# Side-chain choices in a minibinder for gamma-glutamylcyclotransferase

A tryptophan, followed in its loop by three consecutive arginines, marks the site considered here on gamma-glutamylcyclotransferase from Alloalcanivorax. The binder is a 78-residue minibinder.

Target sequence: MRVFVYGTLLAGGRYVGGWTTAPRYRLVDTGPYPVLALGGRTAVRGEVYAISRLILARLDVLEGYPADYGRVLIPTGWGRAWVYRRRRAPAGRVLFGGDWRRRPFP

Starting binder sequence: QEEVLARKPAARVAMRRTAEGSTLLVRSNPERIAPGEHFSFKFFYDDQPAFLTISRRGVARAFDKDGRPLARVVVERQ

Folding the sequences together gives this model.
């Protein structure tokens, strides 16, 4: 199975490639971390990893699924991948460039 | 003993657990960070979600889910 991360996946997955989503999301910079939310017009840059069910279960705990983050399948160039996201955007600045790694810093 | 949390060309991140608590060990290689890039990792720190960001200048900062700095972080450059 695959996961799309819009930051950096911790050890345990195999890197597949970079991906940019359809422009249907919102990426929010909360300060210490990014949040992907539903709704919006931003294409989000991230990475796809191949993972085991064990790694997915570990990510579910880390992301607080399902109470904190939900997850959905999105299309990628290598098939569908899971992405952790929130329905509502949290407080924080919106990253219209959609790229957490290359976000502007003051 | 160390648990490796991430191993990338730009950084190695590990957790050392002792009776005194957990220490995050960050070994960064700023020369492997492209200009304008910042790497972020999400991990468990004392059973709570936490986040690490490493800049191209070698500055590493770690925070809990509430944005408060983690108490025990050791940063060194490769």

Every structure and every change in binding described here comes from computation, not from measurement. Each variant is made from, and compared with, the working design, meaning the best design so far.

## 1. S40L

What happens when leucine replaces Ser40 in the binder's fourth strand?

The variant is predicted to bind more weakly. Ser40 hydrogen-bonds to the target's Thr8 and Trp100 and rests against the tryptophan, whereas the leucine variant cannot be placed reliably. Leucine is larger and lacks a hydroxyl, so it probably fits this polar spot badly.

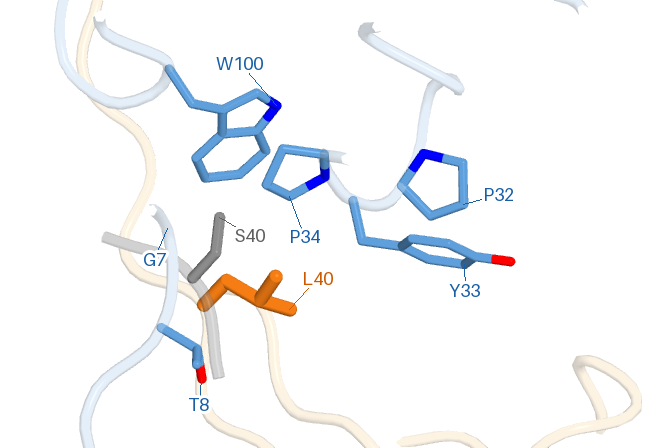
S40L near target Thr8, Pro32, Tyr33 and Trp100, with the old side chain gray, the new one orange and target residues blue. These views use one predicted model apiece and draw its polar contacts as dashes; the text goes by what most predictions agree on, which may be fewer bonds.

## 2. E37R

How does reversing the charge of the binder's loop residue Glu37 affect the complex?

Predicted binding is weaker with arginine. Glu37 forms a salt bridge with target Arg102, and the variant yields no dependable arrangement. A positive side chain would plausibly be repelled by the target's run of arginines.

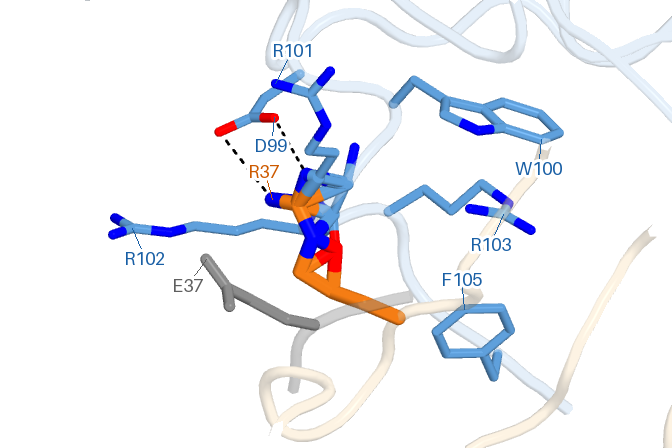
E37R beside target Arg101, Arg102 and Arg103.

## 3. F44L

What follows from exchanging the binder's Phe44, on strand 4, for leucine?

This variant is predicted to bind more tightly, and it becomes the working design. Phenylalanine lies against Val61 and Leu62 of a target helix, while leucine meets only Leu62. The contacts alone do not explain the gain, though a smaller aliphatic group may sit more comfortably against the helix.

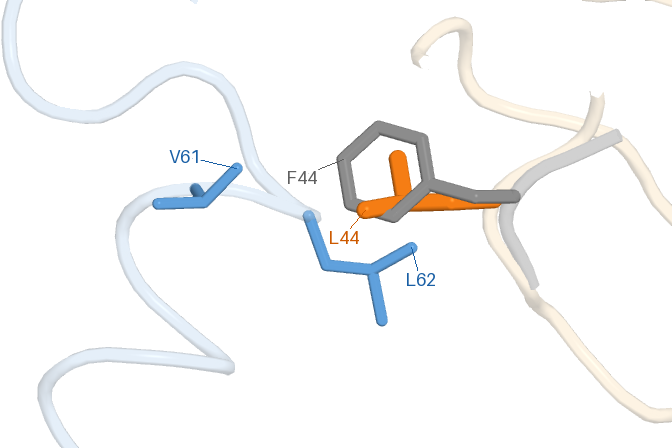
F44L beside target Val61 and Leu62.

## 4. L5M

How does methionine compare with Leu5 in the binder's first strand?

It gives a poorer predicted binder. Leu5 only grazes target Ala11, but with methionine the binder shifts and the new side chain reaches target Val16 and Trp78. These hydrophobic contacts may come at the price of a less suitable overall placement.

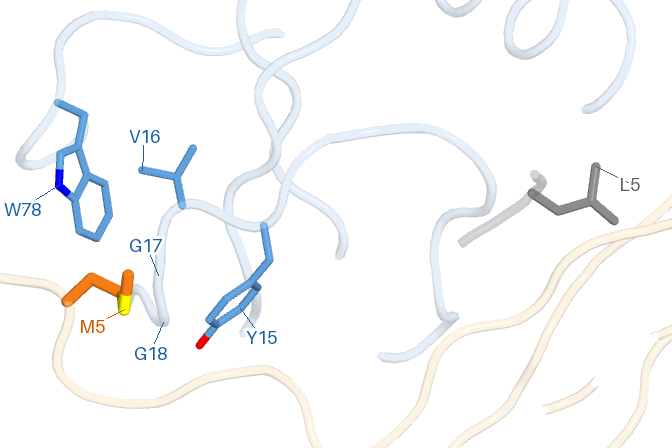
L5M near target Val16 and Trp78, with the old binder superimposed on the new pose.

## 5. F41E and F51N

What if the binder's Phe41 on strand 4 becomes glutamate and Phe51 on strand 5 becomes asparagine?

The pair is predicted to impair binding severely. Phe41 contacts target Ala11 and Phe51 contacts target Tyr33, and without them no credible complex emerges. Lost nonpolar surface is a likely cause, but the effects of the two mutations cannot be separated.

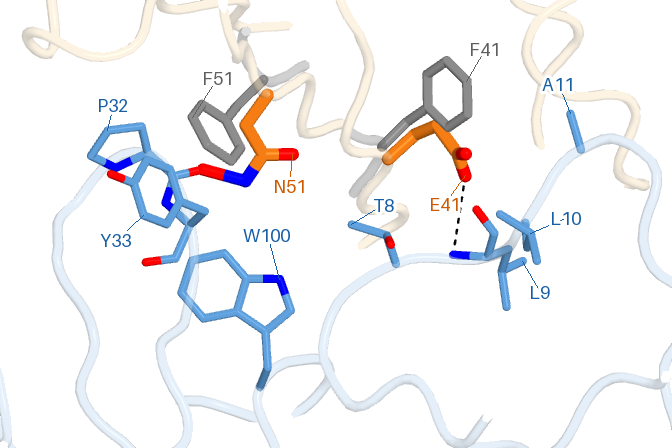
F41E and F51N with nearby target residues, including Ala11 and Tyr33.

## 6. P35A

What does alanine do in place of the binder's loop residue Pro35?

Predicted binding is far weaker. Pro35 makes a backbone hydrogen bond to target Arg102, and the variant's position on the target is uncertain. Alanine could offer the same carbonyl, so proline's contribution may be the rigidity that shapes the loop.

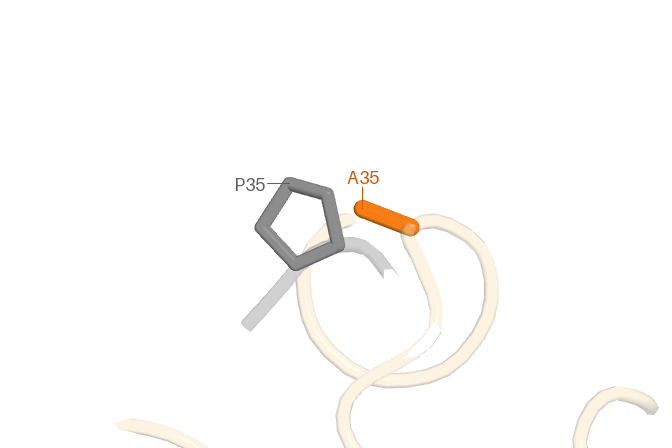
P35A, with no target residue close enough to be drawn.

## 7. K42L

How does the design respond when Lys42, on binder strand 4, becomes leucine?

It becomes a much poorer predicted binder. Lys42 lies along target Thr8, Leu62 and Glu63 and forms a salt bridge with Glu63. The variant has no trustworthy model, but leucine offers neither lysine's reach nor its charge, and either could matter.

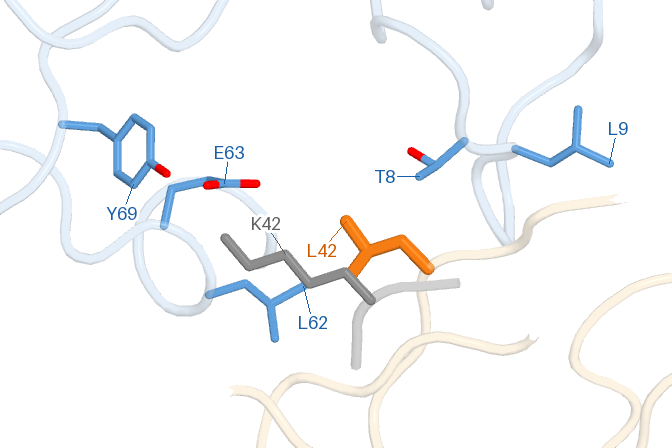
K42L among target Thr8, Leu62, Glu63 and Tyr69.

## 8. H38Y

What is the effect of tyrosine at the binder's loop position His38?

Predicted binding is about the same, so histidine stays. Both residues hydrogen-bond backbone to backbone with target Arg101, and both rest on target Phe105. One ring apparently serves as well as the other.

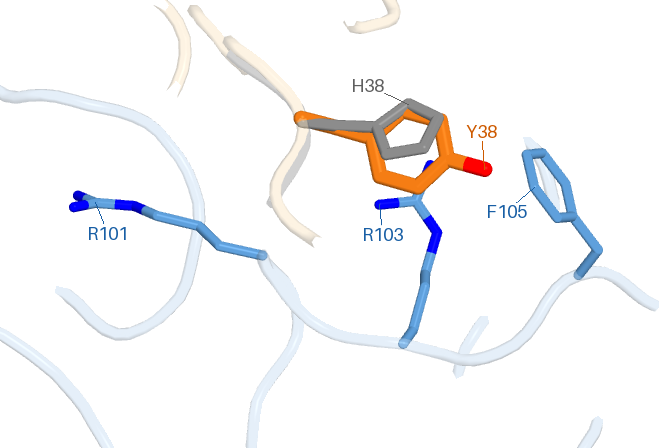
H38Y near target Arg101, Arg103 and Phe105.

## 9. F41P

What happens when proline takes the place of Phe41 in binder strand 4?

The variant is predicted to bind far more weakly. Phe41 touches target Ala11, while the proline variant finds no convincing placement. Proline removes the aromatic ring and the backbone NH, so it may both lose packing and distort a strand that runs through the interface.

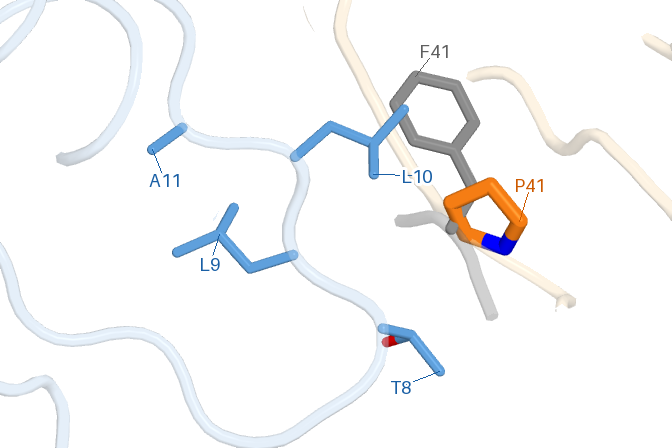
F41P beside target Thr8, Leu9, Leu10 and Ala11.

## 10. D66R

How does a switch from aspartate to arginine at the binder's loop position 66 fare?

It is predicted to improve binding, and D66R joins F44L in the working design. Neither residue keeps a consistent contact with the target, so the interface offers no direct explanation. An effect on the binder's own loop or overall charge is possible.

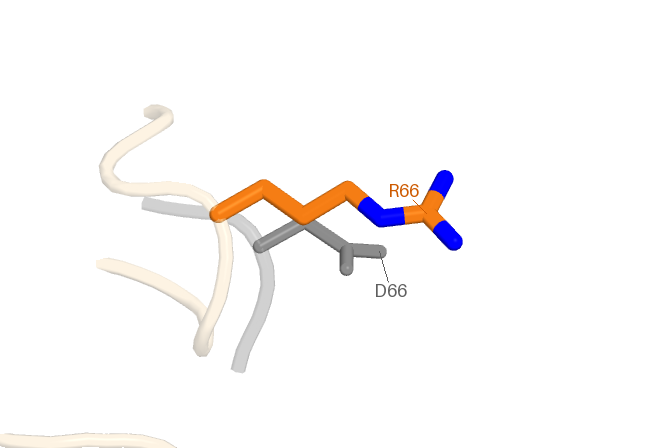
D66R, with no target residue near enough to show.

## 11. L44F and F51H

What results from restoring phenylalanine at position 44 on binder strand 4 while putting histidine at 51 on strand 5?

The result is a far poorer predicted binder. Leu44 meets target Leu62 and Phe51 meets target Tyr33, but the double mutant cannot be positioned with confidence. Phe44 was already the less favored choice in variant 3, and the more polar histidine may add to the cost, though their shares are unknown.

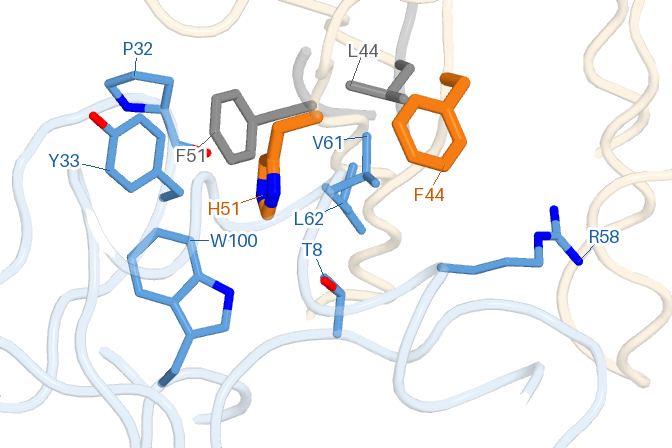
L44F and F51H near target Pro32, Tyr33, Val61 and Leu62.

## 12. H38D

What if the binder's loop residue His38 becomes aspartate?

Predicted binding is essentially unchanged, and the mutation is not kept. The backbone hydrogen bond with target Arg101 persists, while contact with target Phe105 gives way to a salt bridge with target Arg103. The trade appears roughly even.

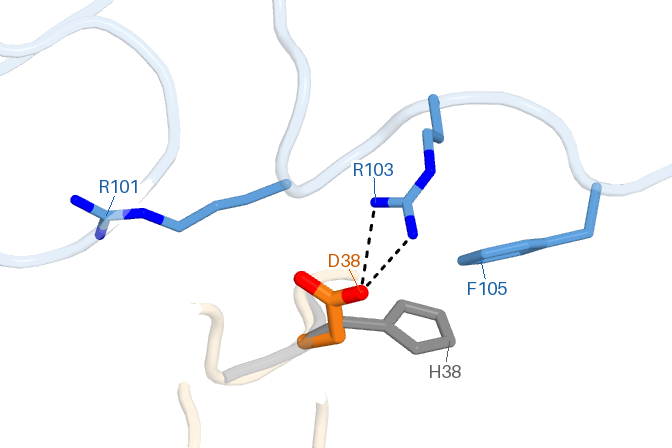
H38D near target Arg101, Arg103 and Phe105.

## 13. H38E and F51Y

How do glutamate at the binder's loop position 38 and tyrosine at position 51 on strand 5 behave together?

They make a better predicted binder, and both enter the working design. Glu38 keeps the backbone bond with target Arg101 and exchanges the contact with target Phe105 for a salt bridge to Arg103. Tyr51 sits against target Tyr33, as phenylalanine does.

Aspartate forms the same bridge without a gain, so the bridge alone is an incomplete explanation. Glutamate's extra length, tyrosine's hydroxyl or both could be responsible.

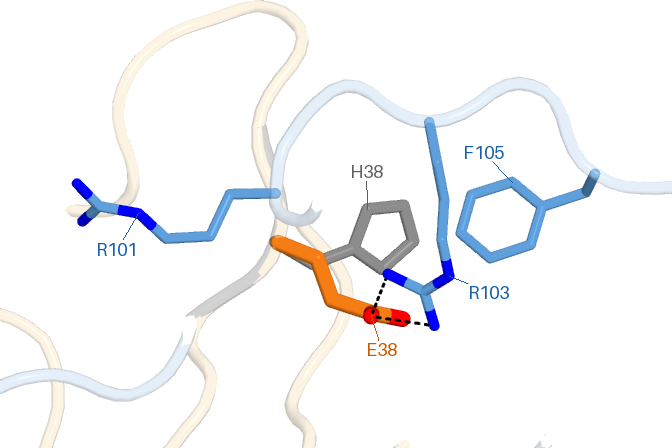
H38E near target Arg101, Arg103 and Phe105.

## 14. Y51H

What does histidine do as a single mutation at Tyr51 on binder strand 5?

Predicted binding is much weaker. Tyrosine leans on target Tyr33, whereas histidine leaves the complex poorly defined. Together with variants 5 and 11, this suggests that the position needs a larger, more hydrophobic ring.

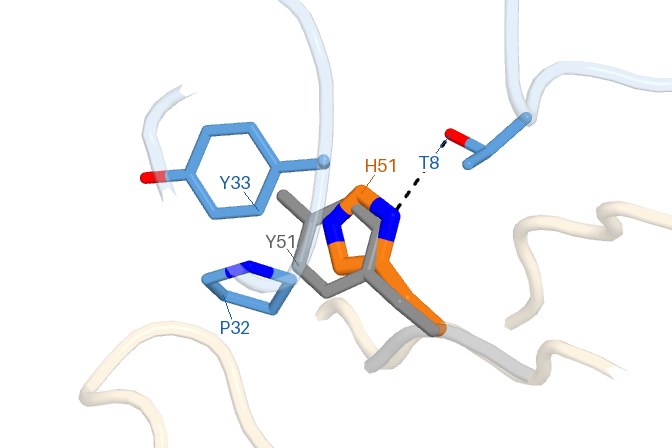
Y51H beside target Thr8, Pro32 and Tyr33.

## 15. L5A

What comes of shortening Leu5, on binder strand 1, to alanine?

The mutation is predicted to impair binding greatly. Leucine's light touch on target Ala11 disappears and the binder moves. Binder Lys8 loses its contact with target Leu9 and its hydrogen bond to the Leu10 backbone, and binder Pro35 loses its bond to target Arg102. Binder Phe39 gains a contact with target Arg101.

Since methionine also moves the binder, Leu5 may help set its orientation despite making little direct contact.

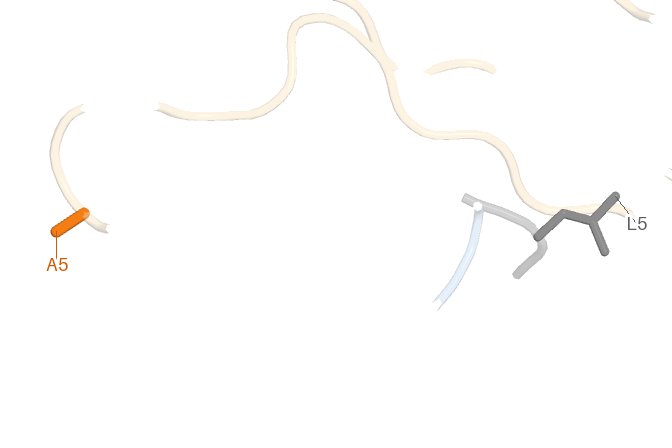
L5A, with the old binder superimposed on the new pose and no target residue close enough to be drawn.

## 16. S40T

How does threonine compare with Ser40 on binder strand 4?

The variant is predicted to bind more weakly. Thr40 retains the hydrogen bonds with the target's Leu9 backbone and Trp100, and it adds packing against that tryptophan. Nearby, binder Phe41 moves from target Ala11 to Leu9, binder Phe39 meets target Arg101, and binder Arg61 approaches the like-charged target Arg103.

The added methyl group may crowd the site and disturb its neighbors, which would also fit the result with leucine.

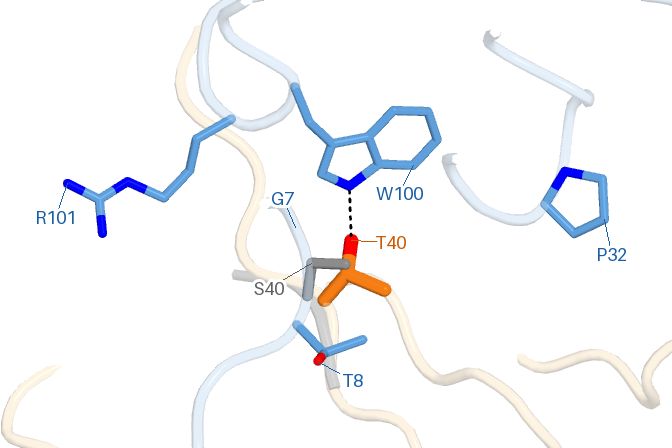
S40T among target Thr8, Pro32, Trp100 and Arg101.

## 17. E37K

What happens with lysine at the binder's loop position Glu37?

Predicted binding is far weaker. In the working design, Glu37 forms salt bridges with target Arg101 and Arg102. Lysine still touches Arg102 but brings a positive charge close to both. As with E37R, attraction probably turns into repulsion.

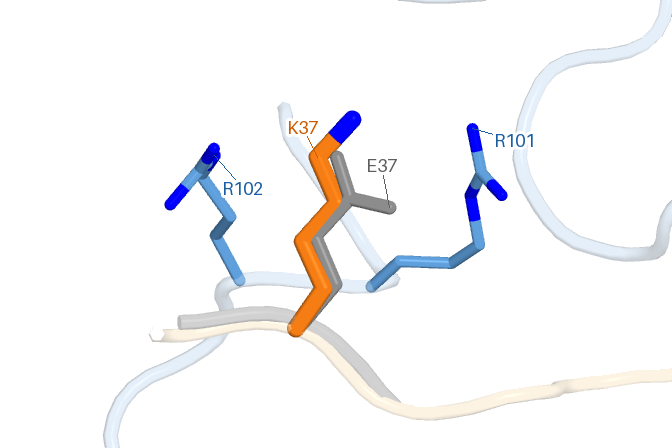
E37K beside target Arg101 and Arg102.

## What this target wants from a binder

The best design overall is variant 13, which carries H38E, F44L, F51Y and D66R. It is predicted to bind far more tightly than the start, and its interface is modelled with confidence.

Final binder sequence: QEEVLARKPAARVAMRRTAEGSTLLVRSNPERIAPGEEFSFKFLYDDQPAYLTISRRGVARAFDKRGRPLARVVVERQ

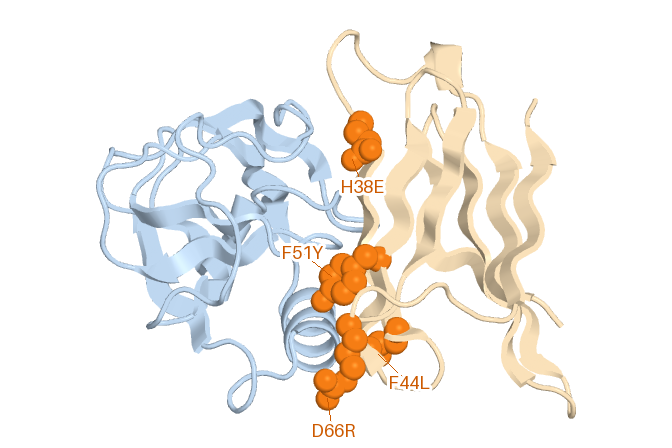
The whole final complex, with the target pale blue, the binder pale orange and side chains that differ from the start as orange spheres.

The predictions favor an interface built around the binder's fourth strand. It holds a small serine at 40 for target Trp100 and the Leu9 backbone, phenylalanine at 41 for target Ala11, lysine at 42 for target Glu63, and leucine at 44 for target Leu62. On the next strand, position 51 suits tyrosine or phenylalanine against target Tyr33.

Facing the target's arginines, the favored binder loop has proline at 35 and a negative charge at 37. Position 38 is more permissive, keeping its backbone bond with either rings or acids. Binder Lys8 and Phe39 contact target Leu9, and binder Phe63 contacts target Pro32, but alternatives there are untested. The binder's Leu5 and Arg66 are favored despite little or no direct contact.

In the binder, the predictions argue against positive charge at 37, extra bulk at 40, proline at 41, leucine at 42, smaller polar residues at 51, alanine at 35, and alanine or methionine at 5.